# Designing a minibinder against a MarR-type helix-turn-helix protein

The binder covers a mostly helical surface on an HTH MarR-type domain-containing protein from Betaproteobacteria. This surface runs from a patch near the target's N-terminus, along a helix bearing leucines and polar side chains, to a cluster of arginines around a tryptophan. The binder, a 78-residue helical protein, lays its third helix along this stretch, with its first helix alongside.

Target sequence: MKRSSDPRLLRGLLSHRVLVLSNTLALAASRYYPRRFGVRLPEWRVIDALHAGRGISANQISQWLRTDKAWVGRSVERLIAAGYVRRRPDPEHGRRLLLSLTAKGERVHAVIAVAARRRHDNLLDALSEAEREALERALGKLQARAAAMLADSDLGFGKRR

Starting binder sequence: MELERLAEEVLDAIESGDVEERERALRDFKDEYERNRDGPNGDEVEDIFYIQRSEIEHIVILSGSIELYRLFRKIINS

Structure prediction before any mutation:
């Protein structure tokens, strides 16, 4: 393999740059949320996922967040021990356990959600209103294209068309 | 932080290194996590490890290399 004269080839792709932006925000959040709320970032992501959904399994949370199953699983156990999350048998799948927020979990979600919204607004202050609108449209188009690529293996492998 | 620096070295090795350089970089990254995960900052170390792991995995997937993916799984998931 030729040594790349541009070692940035893969890291310069938009898909990777979007991931790096997301992870930079996650690194900042991973220091902010524990200090402020006693809740680690992956725990907050679980709480937020359970607030948005009805009783769902840890595997479903991992799939929704596209996050490592072991990291999610440890987060769920910590949240149960802290009283934020409860586990109940799935009435339709007797061996599967469903997760939901307790009343304490709903209350902590409400508090953290305010901070999460403020951090989101602070990030967007870097953009003009026109830039925000253009970005939203572009992200929507790219997500639709990526979903089509996922559904059709010929779009994503080895060639551009 | 050292874990973040080592993750960057993995990304550099994937894009420009040979197999041995990639393997060494992945091992160095994993070993730093293992050395610190039970220490006083273990919770932060764990969160940074999984965040950085996701960046590395993304590049591995983008590369299309089954051999690189197997190496990543062998070392990082060990």
């Amino acid at each position: 393999m030729k040594r790349s004269s541009d070692p940035r080839l893969l890291r310069g792709l938009l898909s990777h740059r979007v991931l790096v932006l997301s992870n930079t925000l996650a690194l900042a959040a991973s220091r902010y949320y524990p200090r402020r709320f006693g809740v680690r970032l992956p725990e907050w992501r679980v709480i937020d996922a359970l607030h948005a959904g009805r009783g769902i399994s840890a595997n479903q949370i991992s799939q929704w967040l596209r996050t490592d199953k072991a990291w999610v699983g440890r987060s769920v156990e910590r949240l149960i021990a802290a009283g934020y999350v409860r586990r109940r048998p799935d009435p339709e799948h007797g061996r599967r356990l469903l997760l939901s927020l307790t009343a304490k979990g709903e209350r902590v979600h409400a508090v953290i959600a305010v901070a999460a919204r403020r951090r989101h607004d602070n990030l967007l202050d870097a953009l003009s209103e026109a830039e925000r609108e253009a970005l939203e449209r572009a992200l929507g188009k790219l997500q639709a294209r990526a979903a089509a690529m996922l559904a059709d293996s010929d779009l994503g492998f080895g060639k551009r068309r | 932080m050292e874990l973040e620096r080592l993750a960057e070295e993995v990304l550099d090795a994937i894009e420009s290194g040979d197999v041995e350089e990639r393997e060494r970089a992945l091992r160095d990254f994993k070993d730093e996590y293992e050395r610190n995960r039970d220490g006083p900052n273990g919770d932060e170390v764990e969160d940074i490890f999984y965040i950085q792991r996701s960046e590395i995995e993304h590049i591995v997937i983008l590369s299309g290399s089954i051999e690189l993916y197997r190496l990543f799984r062998k070392i990082i998931n060990s």

The structures and binding effects here are a prediction model's estimates, and none has been measured. Each design mutates the parent sequence, meaning the best binder so far, and is compared with it.

## The arginine cluster and the middle of the site

Design 1. What does Y50R do? In the third helix, the binder's Tyr50 lies against the target's Asp68 and Trp71 and hydrogen-bonds to Arg74.

Result: Predicted binding is essentially unchanged, and the parent sequence stays. Arg50 finds no lasting partner, and the binder's Asp47 loses its hydrogen bond to the target's Trp71. The contacts do not explain why these losses cost so little.

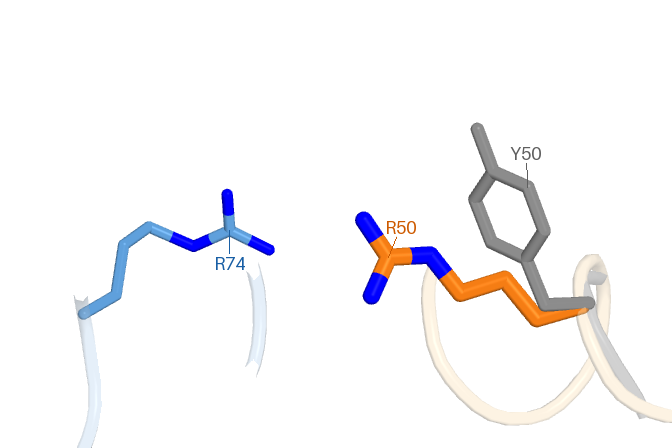
Y50R near the target's Arg74, with the old binder laid onto the new pose; in close-ups the old side chain is gray, the new one orange and target residues blue. Each close-up shows one of several predicted models, with close polar atoms joined by dashes; a bond that most other predictions lack is treated as absent in the text.

Design 2. The binder's Glu44, in the same helix, forms a salt bridge with the target's Arg31. How does E44L fare?

Result: Predicted affinity increases, and E44L enters the parent sequence. Leu44 rests against the target's Ser30 and Arg31. Arginine has a hydrocarbon stem as well as a charged tip, and covering that stem may be worth more than an exposed salt bridge.

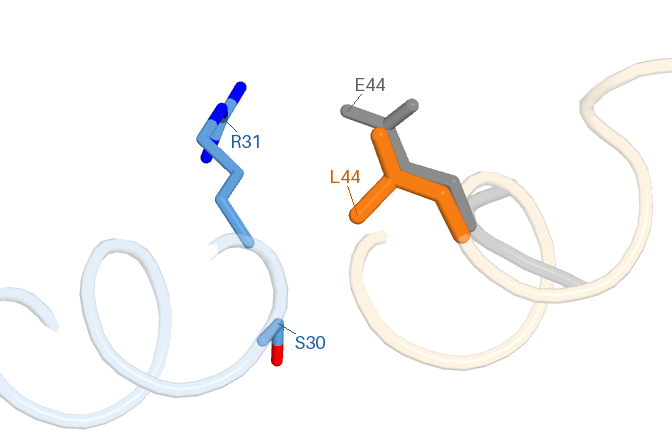
E44L beside the target's Ser30 and Arg31.

Design 3. What if L44D puts a short acid in place of the leucine lying on the target's Ser30 and Arg31?

Result: This design is expected to be a weaker binder and is set aside. Asp44 makes no consistent contact. It probably has too little reach to pair with the target's Arg31 and too little nonpolar surface to cover it.

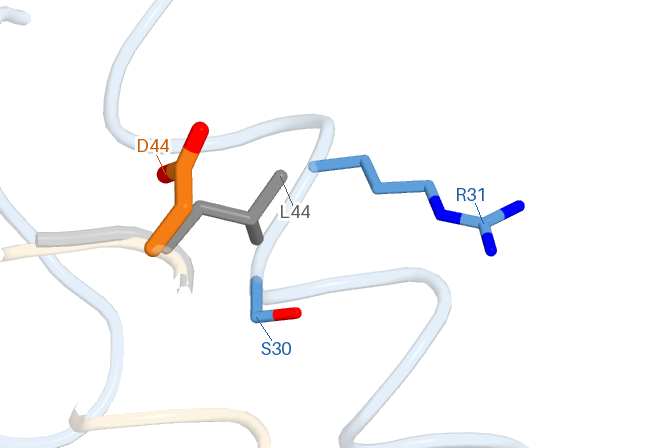
L44D with the target's Ser30 and Arg31.

Design 4. How do M1K and I51F act together? The binder's Met1 only grazes the target's Arg31, while Ile51, in the third helix, sits against the target's Asn23, Ala26, Leu27 and Trp71.

Result: Predicted binding is reduced, so neither mutation is kept. Lys1 has no regular partner. Phe51 retains the other contacts but loses the target's Trp71, and the binder's Glu46 loses its salt bridge to the target's Arg40. The ring may fit poorly, though the mutations are not tested separately.

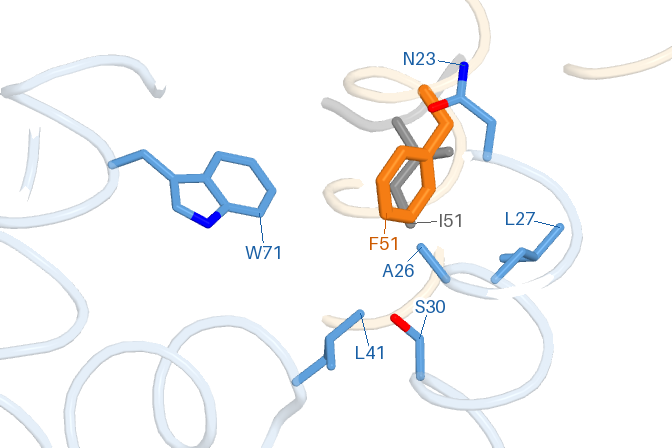
I51F among the target's Asn23, Ala26, Leu27 and Trp71.

Design 5. What happens with D47W and I51Y? The binder's Asp47 pairs with the target's Arg40, touches Pro42 and hydrogen-bonds to Trp71. One helical turn away, Ile51 meets the target's Asn23, Ala26, Leu27 and Trp71.

Result: Predicted affinity decreases sharply, and both are discarded. Trp47 spreads over the target's Ser30, Arg40, Pro42 and Trp71 without the salt bridge or hydrogen bond, while Tyr51 loses Leu27 and Trp71. The binder shifts, suggesting that the large rings crowd the site, although the lost charge could also matter.

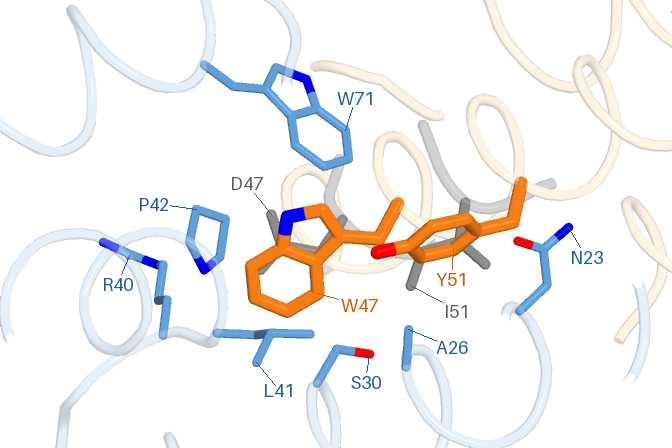
D47W and I51Y with the target's Asn23, Ala26, Arg40, Pro42 and Trp71.

## Along the binder's third helix

Design 6. The binder's Gln52 brushes the target's Leu27, and Ile59 nestles against the target's Leu10, Arg11 and His16. What do Q52R and I59L change?

Result: Predicted binding is improved, and both join the parent sequence. Arg52 lies more fully on the target's Leu27, while Leu59 keeps the same partners as isoleucine. Arginine's long stem or leucine's different branching could give a closer fit, but neither mutation can be credited alone.

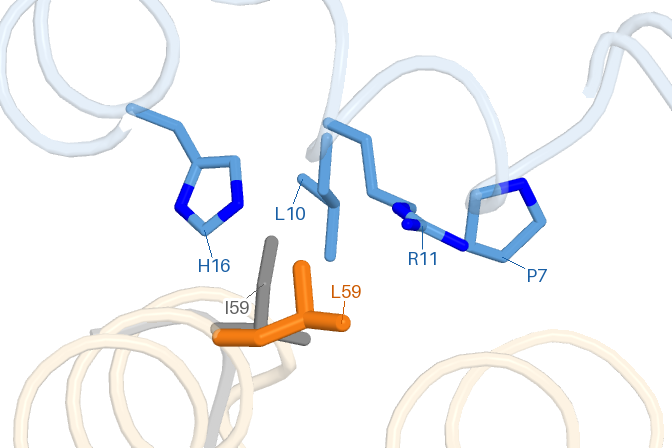
I59L beside the target's Leu10, Arg11 and His16.

Design 7. What is the effect of D43T? The binder's Asp43 forms salt bridges with the target's Arg40 and Arg78, plus a backbone hydrogen bond with Arg40.

Result: Predicted binding is greatly reduced, so Asp43 stays. Thr43 keeps the backbone bond and still touches the target's Arg40, but a neutral side chain cannot form the salt bridges. Although the binder's Glu46 picks up the target's Arg78, the cluster appears to need an acid at position 43 itself.

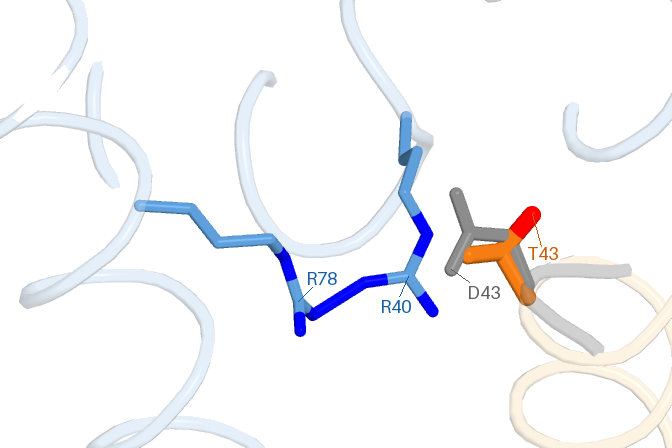
D43T with the target's Arg40 and Arg78.

Design 8. How does the pair H58Y and L59T fare? The binder's His58 touches the target's Ser15, His16 and Leu19 and hydrogen-bonds to His16. Leu59 covers the target's Leu10, Arg11 and His16.

Result: Predicted affinity decreases, and the pair is dropped. Tyr58 keeps the target's Ser15 and Leu19 but loses His16, which the smaller, more polar Thr59 hardly reaches. Either the missing hydrogen bond or the thinner packing could be responsible.

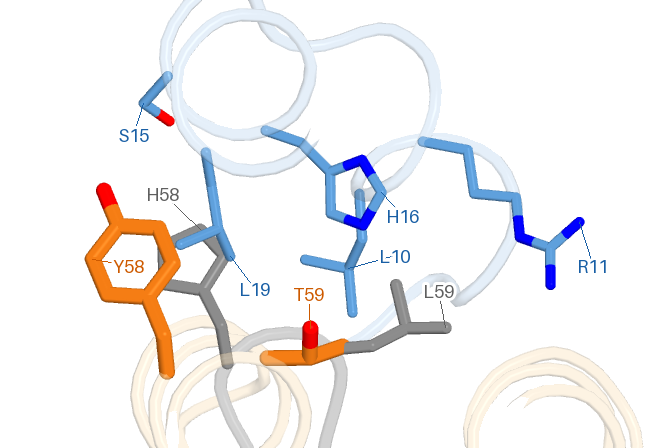
H58Y and L59T with the target's Leu10, Arg11, Ser15, His16 and Leu19.

## Around the target's Leu27 and Arg31

Design 9. In the first helix, the binder's Glu4 forms a salt bridge with the target's Arg31. Does shortening it with E4D matter?

Result: Predicted binding is about the same, and the parent sequence keeps Glu4. Asp4 makes the same salt bridge, so either acid seems able to reach the flexible arginine.

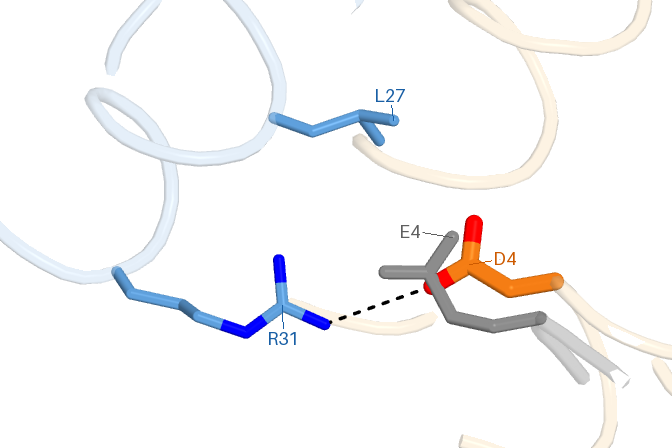
E4D near the target's Leu27 and Arg31.

Design 10. The binder's Ile48 rests on the target's Leu27. What follows when I48W enlarges it?

Result: A weaker binder is expected, and Ile48 stays. Trp48 keeps the target's Leu27, reaches Arg31 and hydrogen-bonds to Ser30, but the binder's Glu4 loses its salt bridge to the target's Arg31. The bulky ring may disturb its neighbors by more than its added contacts repay.

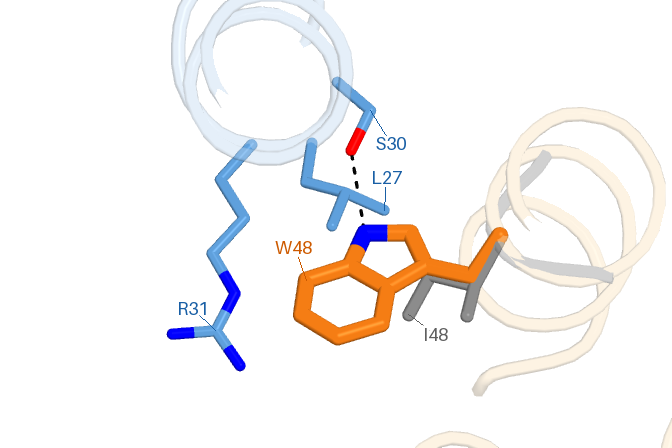
I48W with the target's Leu27, Ser30 and Arg31.

## The target's N-terminal patch

Design 11. What do H58Y and L62A do together? The binder's His58 meets the target's Ser15, His16 and Leu19, and Leu62, a turn further on, covers the target's Leu10 and Leu13.

Result: Predicted affinity falls steeply, and neither is retained. The binder shifts, leaving Tyr58 against the target's Pro7 and Ala62 only skimming that proline. The binder's Glu8 and Asp12 lose their salt bridges to the target's Arg11. Changing both the histidine and the leucine probably unseats this end, though their shares cannot be separated.

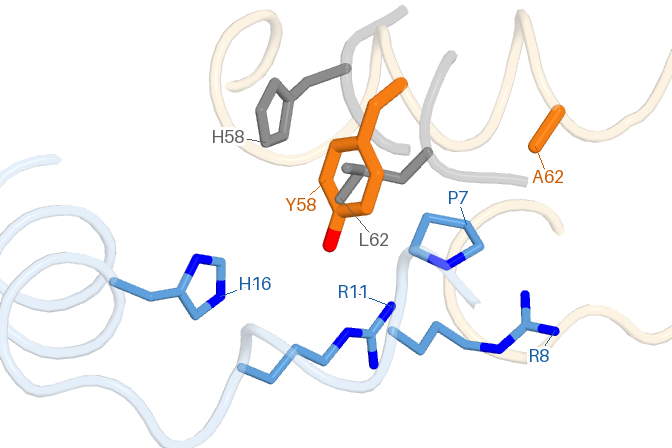
H58Y and L62A near the target's Pro7, Arg8, Arg11 and His16, with the old binder laid onto the new pose.

Design 12. In the binder's first helix, Glu8 and Glu15 both pair with the target's Arg11, and Glu15 also touches the target's Arg8. What comes of E8R with E15W?

Result: This design is expected to be a much weaker binder and is not kept. The binder's new Arg8 has no steady partner, while Trp15 lies on the target's Pro7, Leu10 and Arg11. The binder's Leu59 also loses the target's Leu10. Removing negative charge beside a basic patch is a plausible cause, as is the tryptophan's bulk.

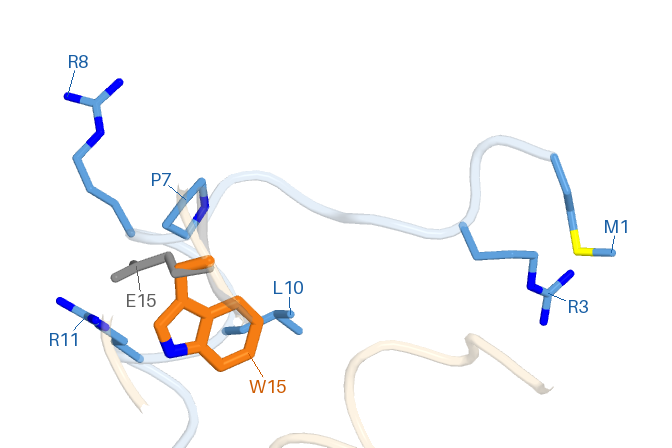
E15W with the target's Pro7, Arg8, Leu10 and Arg11.

Design 13. What about E8D alone, which shortens the binder's Glu8 where it pairs with the target's Arg11?

Result: Predicted binding is practically unchanged, so Glu8 remains. Asp8 forms no lasting contact, which suggests that this salt bridge is dispensable while the other acids nearby remain. The drop in design 12 is therefore unlikely to come from losing that bridge alone.

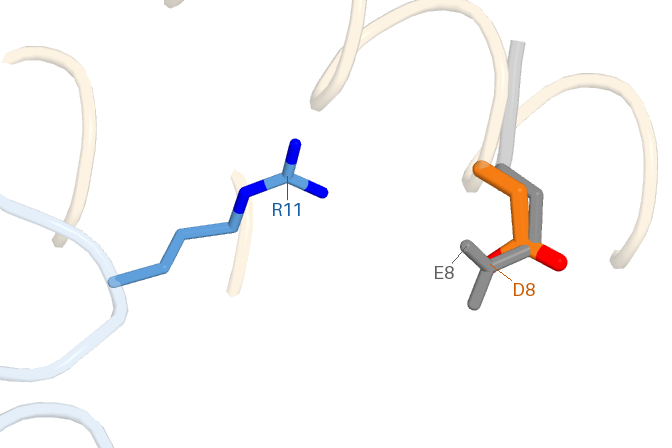
E8D near the target's Arg11.

Design 14. The binder's Leu11, also in the first helix, leans on the target's Arg11. How does L11K fare?

Result: Predicted affinity increases, and L11K is carried into the parent sequence. Lys11 makes a backbone hydrogen bond with the target's Arg11 and a hydrogen bond to His16. Elsewhere, the binder's Glu55 gains a hydrogen bond to the target's Asn23, while Glu8 loses its salt bridge. Lysine's reach to a polar partner may outweigh the cost of placing a positive charge near arginine.

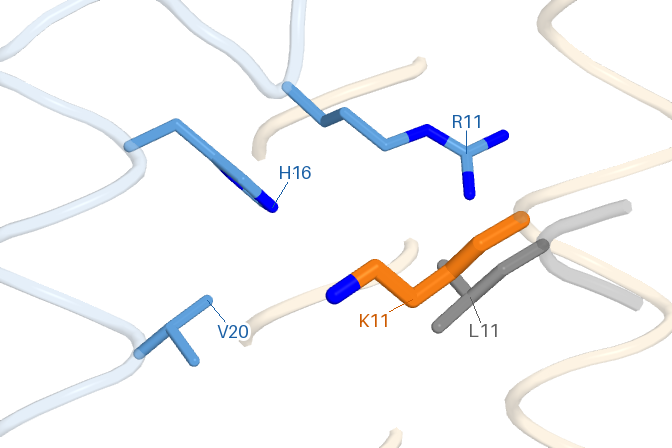
L11K with the target's Arg11, His16 and Val20.

Design 15. What happens with R52Y and L59Y? The binder's Arg52 lies on the target's Leu27, and Leu59 on the target's Leu10, Arg11 and His16.

Result: Predicted binding is strongly reduced, and both are rejected. The tyrosines keep those partners, and Tyr59 adds a hydrogen bond to the target's Arg11. However, the binder's Lys11 and Glu15 lose hydrogen bonds to that arginine, and Glu4 loses its salt bridge to the target's Arg31. Either ring may be displacing contacts made by the first helix.

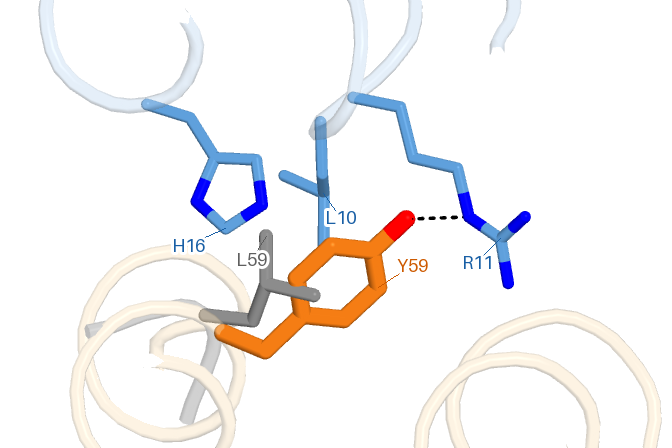
L59Y beside the target's Leu10, Arg11 and His16.

Design 16. The binder's His58 touches the target's Ser15, His16 and Leu19 and hydrogen-bonds to His16. What does H58V do by itself?

Result: A far weaker binder is predicted, so His58 stays. Val58 reaches only the target's Leu19, and the binder's Lys11 loses its backbone bond to the target's Arg11, with the like charges now close together. Tyrosine at position 58 also loses the target's His16, so histidine's combination of shape and hydrogen bonding probably matters.

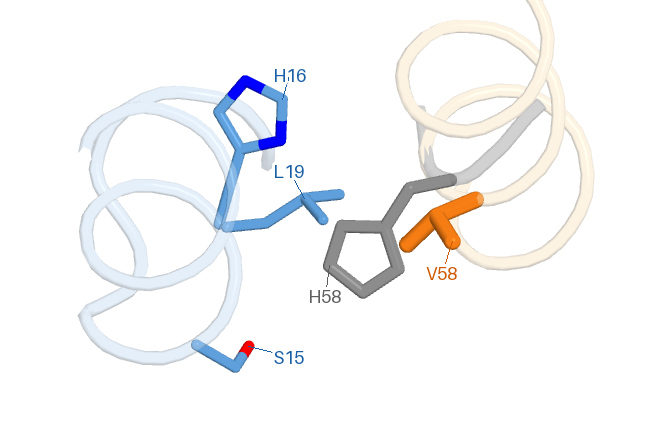
H58V with the target's Ser15, His16 and Leu19.

## The binder's fourth helix

Design 17. The binder's Arg73 has no regular contact with the target. Does R73K make a difference?

Result: Predicted binding is effectively unchanged, and Arg73 is retained. Lys73 also stays clear of the target, so this charge-preserving swap presumably leaves the interface alone.

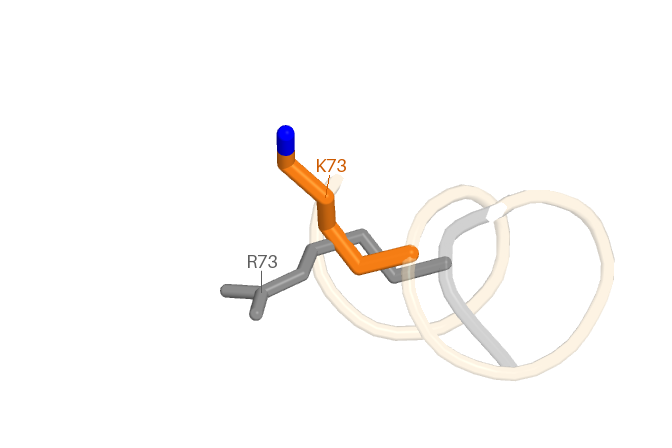
R73K, with no target residue close enough to be drawn.

## What this target wants from a binder

The best design carries L11K, E44L, Q52R and I59L. It is expected to be a much stronger binder than the starting sequence, and its interface is modelled with confidence.

Final binder sequence: MELERLAEEVKDAIESGDVEERERALRDFKDEYERNRDGPNGDLVEDIFYIRRSEIEHLVILSGSIELYRLFRKIINS

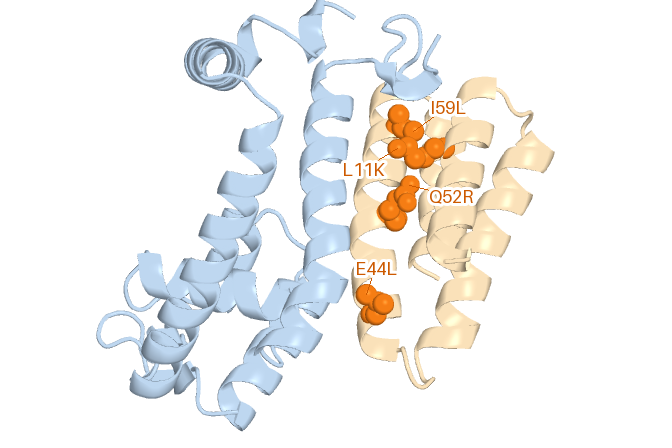
The whole final complex, with the target pale blue, the binder pale orange and side chains that differ from the start shown as orange spheres.

At the arginine cluster, the predictions favor acids, most clearly the binder's Asp43 facing the target's Arg40 and Arg78. The binder's Glu46 and Asp47 add salt bridges there, though neither is tested alone.

In the middle, they favor medium-sized aliphatic side chains: leucine over either acid at binder position 44, against the target's Ser30 and Arg31, and isoleucine at 48 and probably 51, against Leu27. The binder's Arg52 also covers that leucine, but its predicted benefit cannot be separated from that of Leu59.

At the N-terminal patch, they favor the binder's His58 and Lys11, both hydrogen-bonded to the target's His16. Paired mutations also point to keeping leucines at binder positions 59 and 62 over the target's Leu10, and Glu15 beside the target's Arg11. Binder positions 4, 8, 50 and 73 tolerate the substitutions tried.

The predictions argue against neutralizing Asp43, replacing His58 or adding aromatic bulk at the interface. Every design that introduces an aromatic ring has lower predicted affinity, though only I48W tests this in isolation, and it shows that a side chain can gain contacts while predicted binding is reduced.